# A nanobody against an L,D-transpeptidase catalytic domain

The starting design is a 123-residue nanobody (VHH) that sits against a mostly helical patch on an L,D-transpeptidase catalytic domain from Bacillota. All structures and binding outcomes here come from computational prediction, not from experiment.

Target sequence: MTIRVYKAQRALEAWRDGRCVLRAGVSLGPGAAEGRKLREGDLRTPEGGYFVCAKNASSKYYLSLGISYPNARDAREGFARGEITGEQLEAIISAEIGRRRPDWDTPLGGFVMIHGEHPGGRTGDWTAGCAALKNADMRALFEMAEIGDEVEILP

Starting nanobody: QVQLQESGGGLVQAGGSLRLSCTTSGLTLSSYILSWFRQAPGEEREFVGAIFSSGDITDYADSVKGRFTISRDNAKNTFYLQMNSLKTEDTAVYYCAAQDKKSPATYTGSGYWGQGTQVTVSS

Numbering is sequential along each chain rather than by an antibody scheme. Residues are the nanobody's unless marked as the target's.

In CDR2, F52 rests on target L89, E90 and I93, I57 lies against target E90 and S94, and S53 and S54 hydrogen-bond to target E90. D59 forms a salt bridge with target R76, which framework F47 also touches. Target F79 meets I33 of CDR1 and A105 and Y107 of CDR3. Also in CDR3, K101 makes backbone hydrogen bonds with target G86 and E87, and K102 pairs with the charge of target E87.

Each variant is built on and compared with the current lead, initially this design.

## S53->N

With S53->N in CDR2, predicted binding is about the same, so the swap is not kept. Serine hydrogen-bonds to target E90. Asparagine could in principle do likewise, but the variant has no reliable pose to show whether it does.

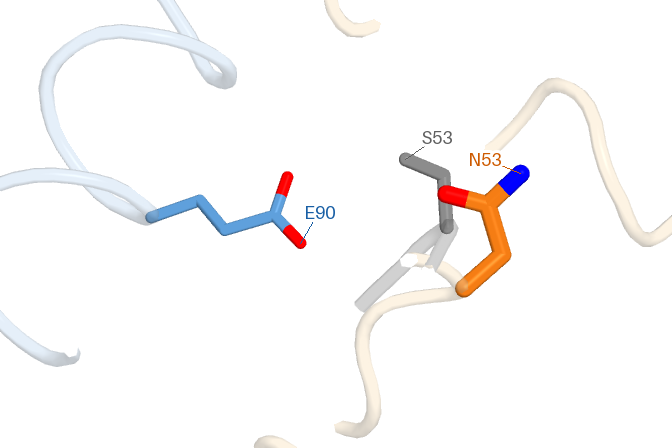
S53->N beside target E90, with the old side chain gray, the new one orange and target residues blue. Dashes in these pictures mark polar contacts in a single prediction; the description keeps to bonds found in a majority of the models.

## D59->N

D59->N in CDR2 is computed to be unfavorable and is dropped. Aspartate pairs with target R76 and lies against target I93. The variant's placement is uncertain, but asparagine keeps the shape while removing the charge, which suggests that the salt bridge matters.

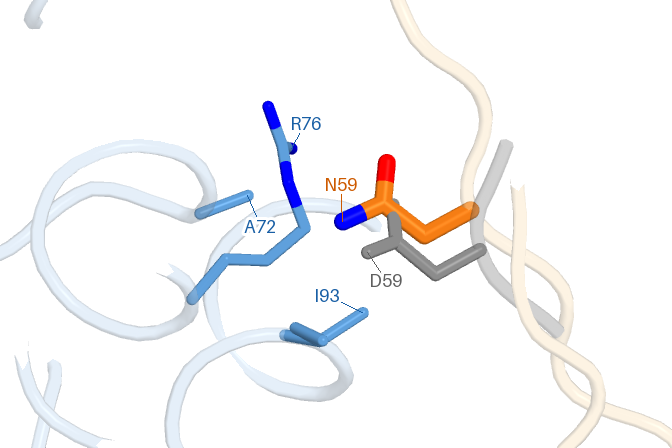
D59->N with target A72, R76 and I93.

## F52->N and K102->R

Predicted affinity falls when F52->N in CDR2 is combined with K102->R in CDR3. Asparagine offers much less nonpolar surface than the ring covering target L89, E90 and I93, while arginine keeps the charge that pairs with target E87. Losing the ring is a plausible cause, but the swaps are not separated and the pose is unresolved. Neither is kept.

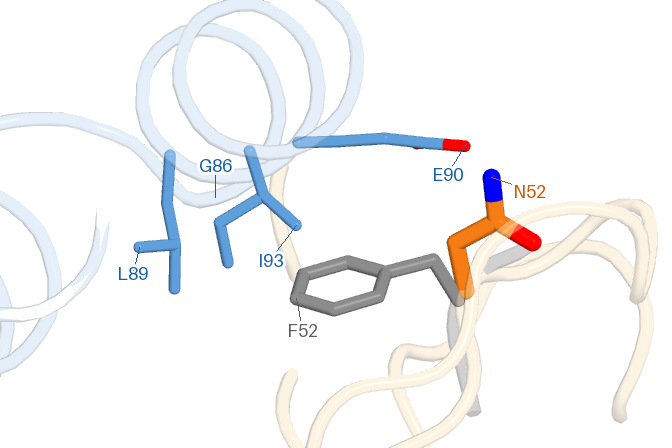
F52->N with target G86, L89, E90 and I93, the variant overlaid on the earlier design's pose.

## D59->Q and Q99->K

The variant with D59->Q and Q99->K is inferior by the score and is set aside. Glutamine at 59 cannot form the salt bridge to target R76. In CDR3, lysine puts a charge where Q99 grazes the ring of target F79. Either could hurt, and no dependable pose is available to show how.

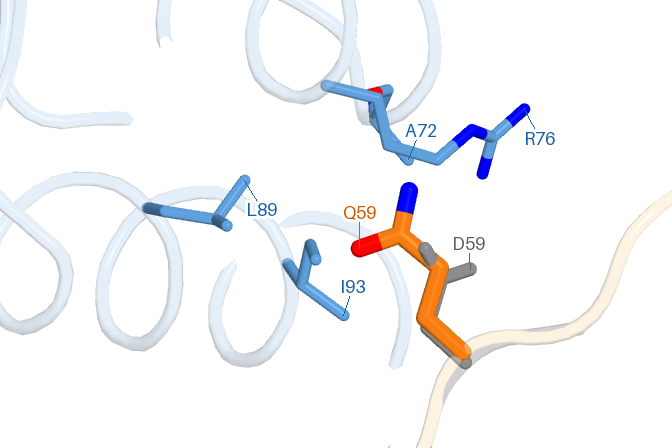
D59->Q with target A72, R76, L89 and I93, the variant overlaid on the earlier design's pose.

## S53->G and I57->V

Predicted binding is stronger with S53->G and I57->V, both in CDR2, and this variant becomes the current lead. Glycine gives up the hydrogen bond to target E90 and makes no lasting contact. Valine keeps isoleucine's contacts with target E90 and S94 and adds target I93. Elsewhere, K101 gains a salt bridge to target E90, and Y107 meets target A80. The smaller side chains may let the loops settle closer, though neither swap can be credited alone.

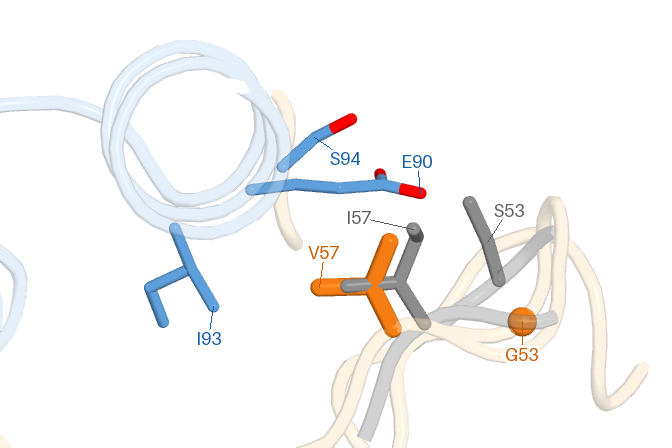
I57->V and S53->G with target E90, I93 and S94.

## K102->W

K102->W makes predicted binding far weaker and is discarded. In the current lead, K102 only brushes target T85 and E87. The variant cannot be placed with confidence, but a bulky, uncharged ring may be a poor neighbor for this polar, acidic spot.

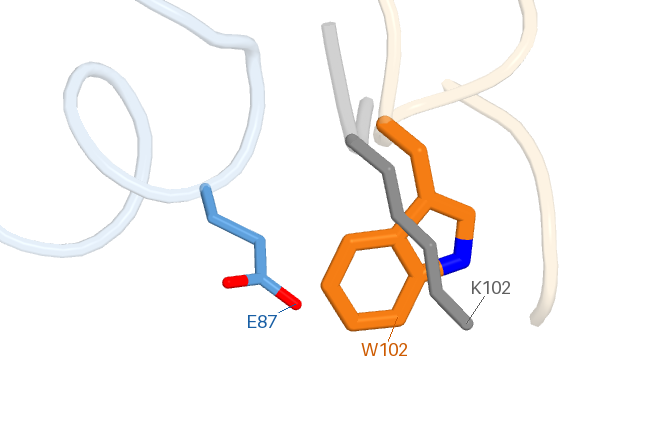
K102->W beside target E87.

## D59->Y

Predicted affinity falls sharply with D59->Y, so aspartate stays. Tyrosine removes the charge facing target R76 and adds a large ring near target I93. The pose is uncertain, but the result fits the asparagine and glutamine variants, which also lack that charge. Crowding may explain the larger penalty.

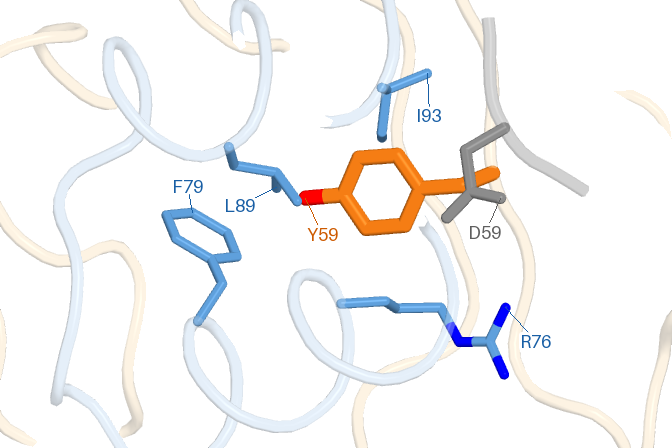
D59->Y with target R76, F79, L89 and I93.

## K102->D

K102->D is computed to be unfavorable and is not adopted. Where lysine lightly touches target T85 and E87, aspartate brings a negative charge close to that of target E87. S54 also loses its hydrogen bond to target E90, and K101 its packing against target G86. Repulsion may be nudging the loops out of position.

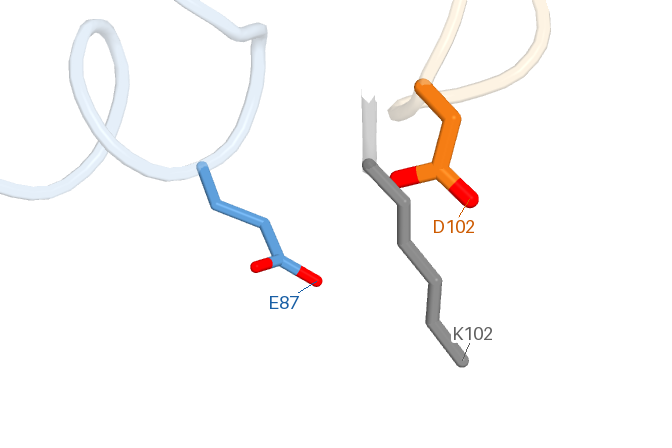
K102->D beside target E87.

## V57->H and K102->Y

Together, V57->H and K102->Y are far inferior by the score, and both are dropped. Histidine is larger and more polar than the valine nestled against target E90, I93 and S94. Tyrosine, like tryptophan earlier, replaces the lysine near target E87 with a ring. No trustworthy pose emerges, and the loss cannot be assigned to either swap.

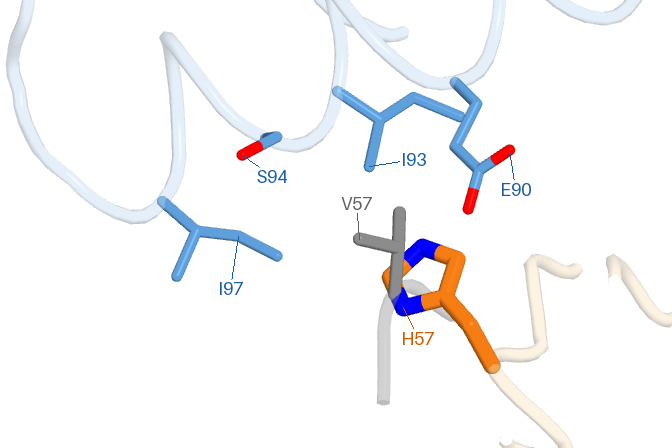
V57->H with target E90, I93, S94 and I97.

## V57->T

V57->T leaves predicted affinity essentially unchanged, and the current lead keeps valine. Threonine has a similar branched shape and still lies against target E90 and I93, though no longer target S94. A hydroxyl seems tolerable here when the side chain stays compact.

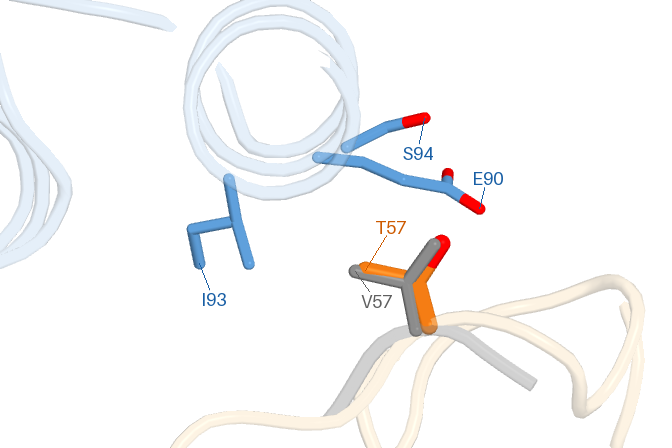
V57->T with target E90, I93 and S94.

## F52->W and S103->P

Predicted binding is much weaker with F52->W and S103->P, and neither is carried forward. Tryptophan may be too large for phenylalanine's place on target L89, E90 and I93. Proline restricts the CDR3 backbone where serine skims target T85 and G86. With paired swaps and an uncertain pose, both explanations remain tentative.

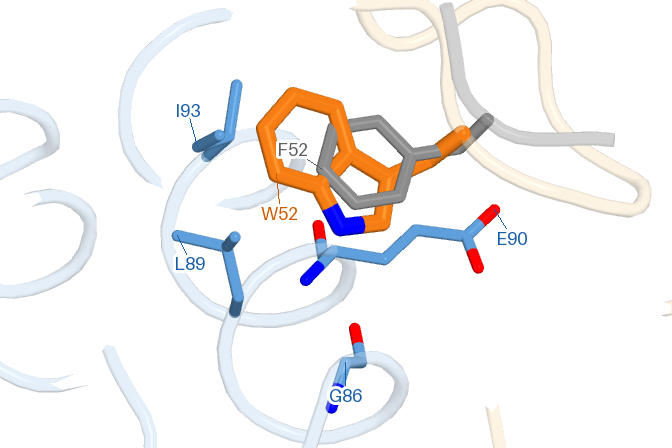
F52->W with target G86, L89, E90 and I93, the variant overlaid on the earlier design's pose.

## T106->G

T106->G in CDR3 is computed to be favorable and joins the current lead. Threonine rests on target A80, whereas glycine only grazes target F79 and G82. The backbone of T58 gains a hydrogen bond to target R76, and K102 settles against target E87. Meanwhile F47 loses contact with target R76, and F52 and D59 with target I93. These mixed changes do not clearly explain the gain, though glycine's flexibility may ease the loop's fit.

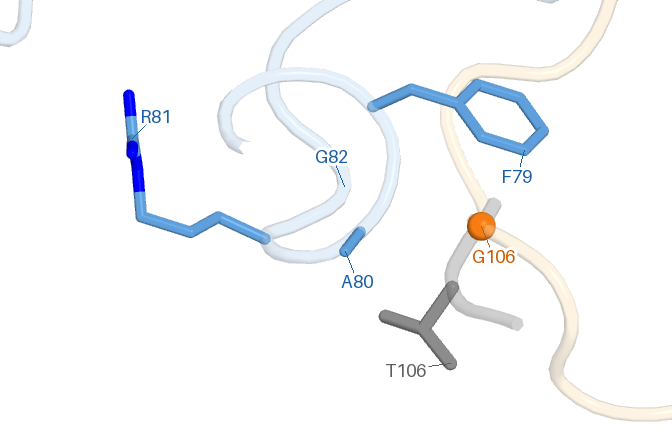
T106->G with target F79, A80, R81 and G82.

## G55->S

Predicted affinity rises with G55->S in CDR2, which is carried forward. Glycine has no stable contact with the target, while serine donates a hydrogen bond to the carboxylate of target E90, a likely source of the gain. F47 returns to target R76 and D59 to target I93. T58 loses its backbone bond to target R76, and P104 its contact with target I84.

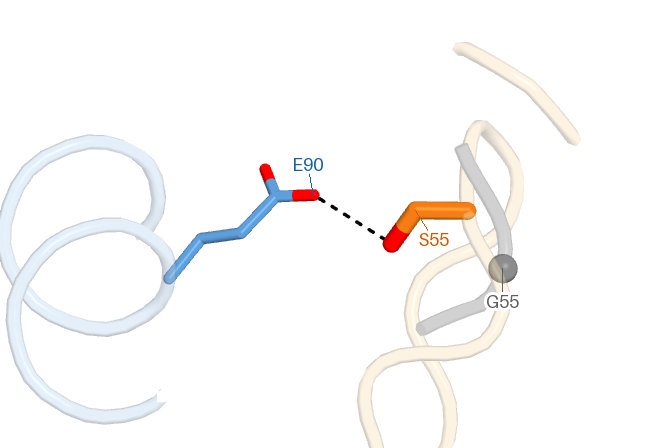
G55->S beside target E90.

## F52->N and A105->Y

The pairing of F52->N and A105->Y is computed to be strongly unfavorable and is dropped. Asparagine again removes the ring lying on target L89 and E90. In CDR3, tyrosine needs much more room than the alanine that just reaches target G82. Both could contribute, and the pose is too uncertain to distinguish them.

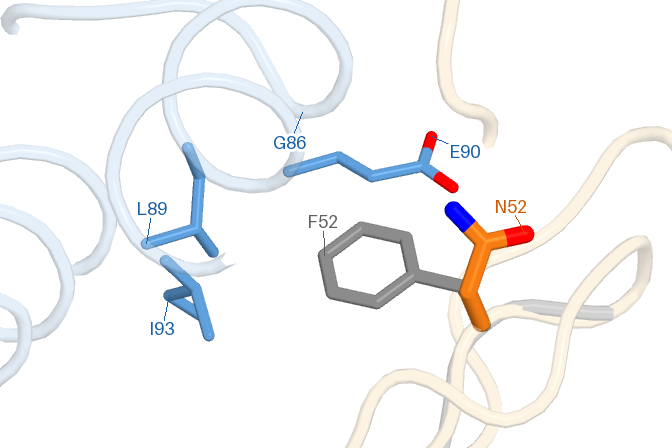
F52->N with target G86, L89, E90 and I93, the variant overlaid on the earlier design's pose.

## Q99->V

Q99->V is superior by the score and enters the current lead. Both glutamine, by this stage, and valine lie against target F79, but valine's nonpolar side chain is probably the better match for an aromatic ring. K101 gains packing against target G86 and loses its backbone hydrogen bond with target E87.

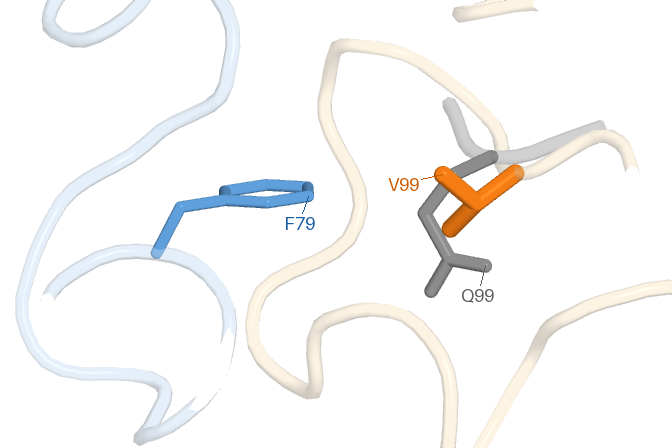
Q99->V beside target F79.

## The resulting design

The best design carries S53->G, G55->S, I57->V, Q99->V and T106->G. Its predicted binding is far stronger than the starting design's, and its interface is modelled with confidence.

Final nanobody: QVQLQESGGGLVQAGGSLRLSCTTSGLTLSSYILSWFRQAPGEEREFVGAIFGSSDVTDYADSVKGRFTISRDNAKNTFYLQMNSLKTEDTAVYYCAAVDKKSPAGYTGSGYWGQGTQVTVSS

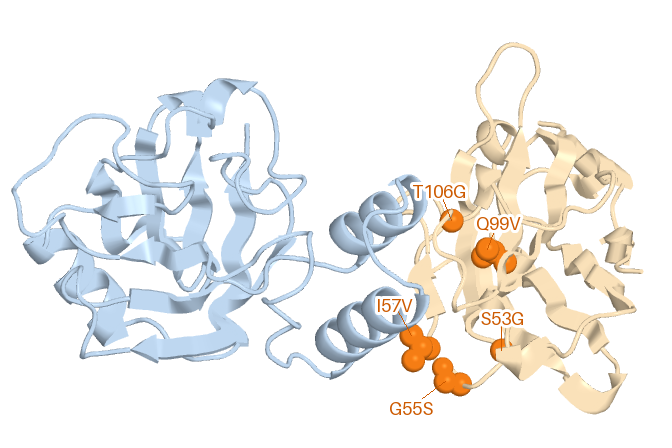
The final complex, with the target pale blue, the nanobody pale orange and side chains that differ from the start as orange spheres.

## What this target wants from a binder

The predictions favor a negative charge at 59 for target R76, with F47 alongside. Target E90 takes a small hydrogen-bond donor, S55, and a positive charge, K101, whose backbone also bonds to target G86.

Nonpolar and aromatic side chains carry the rest. I33, V99 and Y107 gather around target F79, and a compact valine or threonine at 57 fits against target E90 and I93. F52 covers target L89 and E90; every variant replacing it scores lower, although each includes a second swap. Glycine is favored over threonine at 106, and is accepted at 53 alongside V57.

The predictions argue against neutral replacements for D59, and against an acid or a bulky ring at 102, near target E87. Rings at 57 and 105, lysine at 99 and proline at 103 are also suspect, but appear only in paired swaps.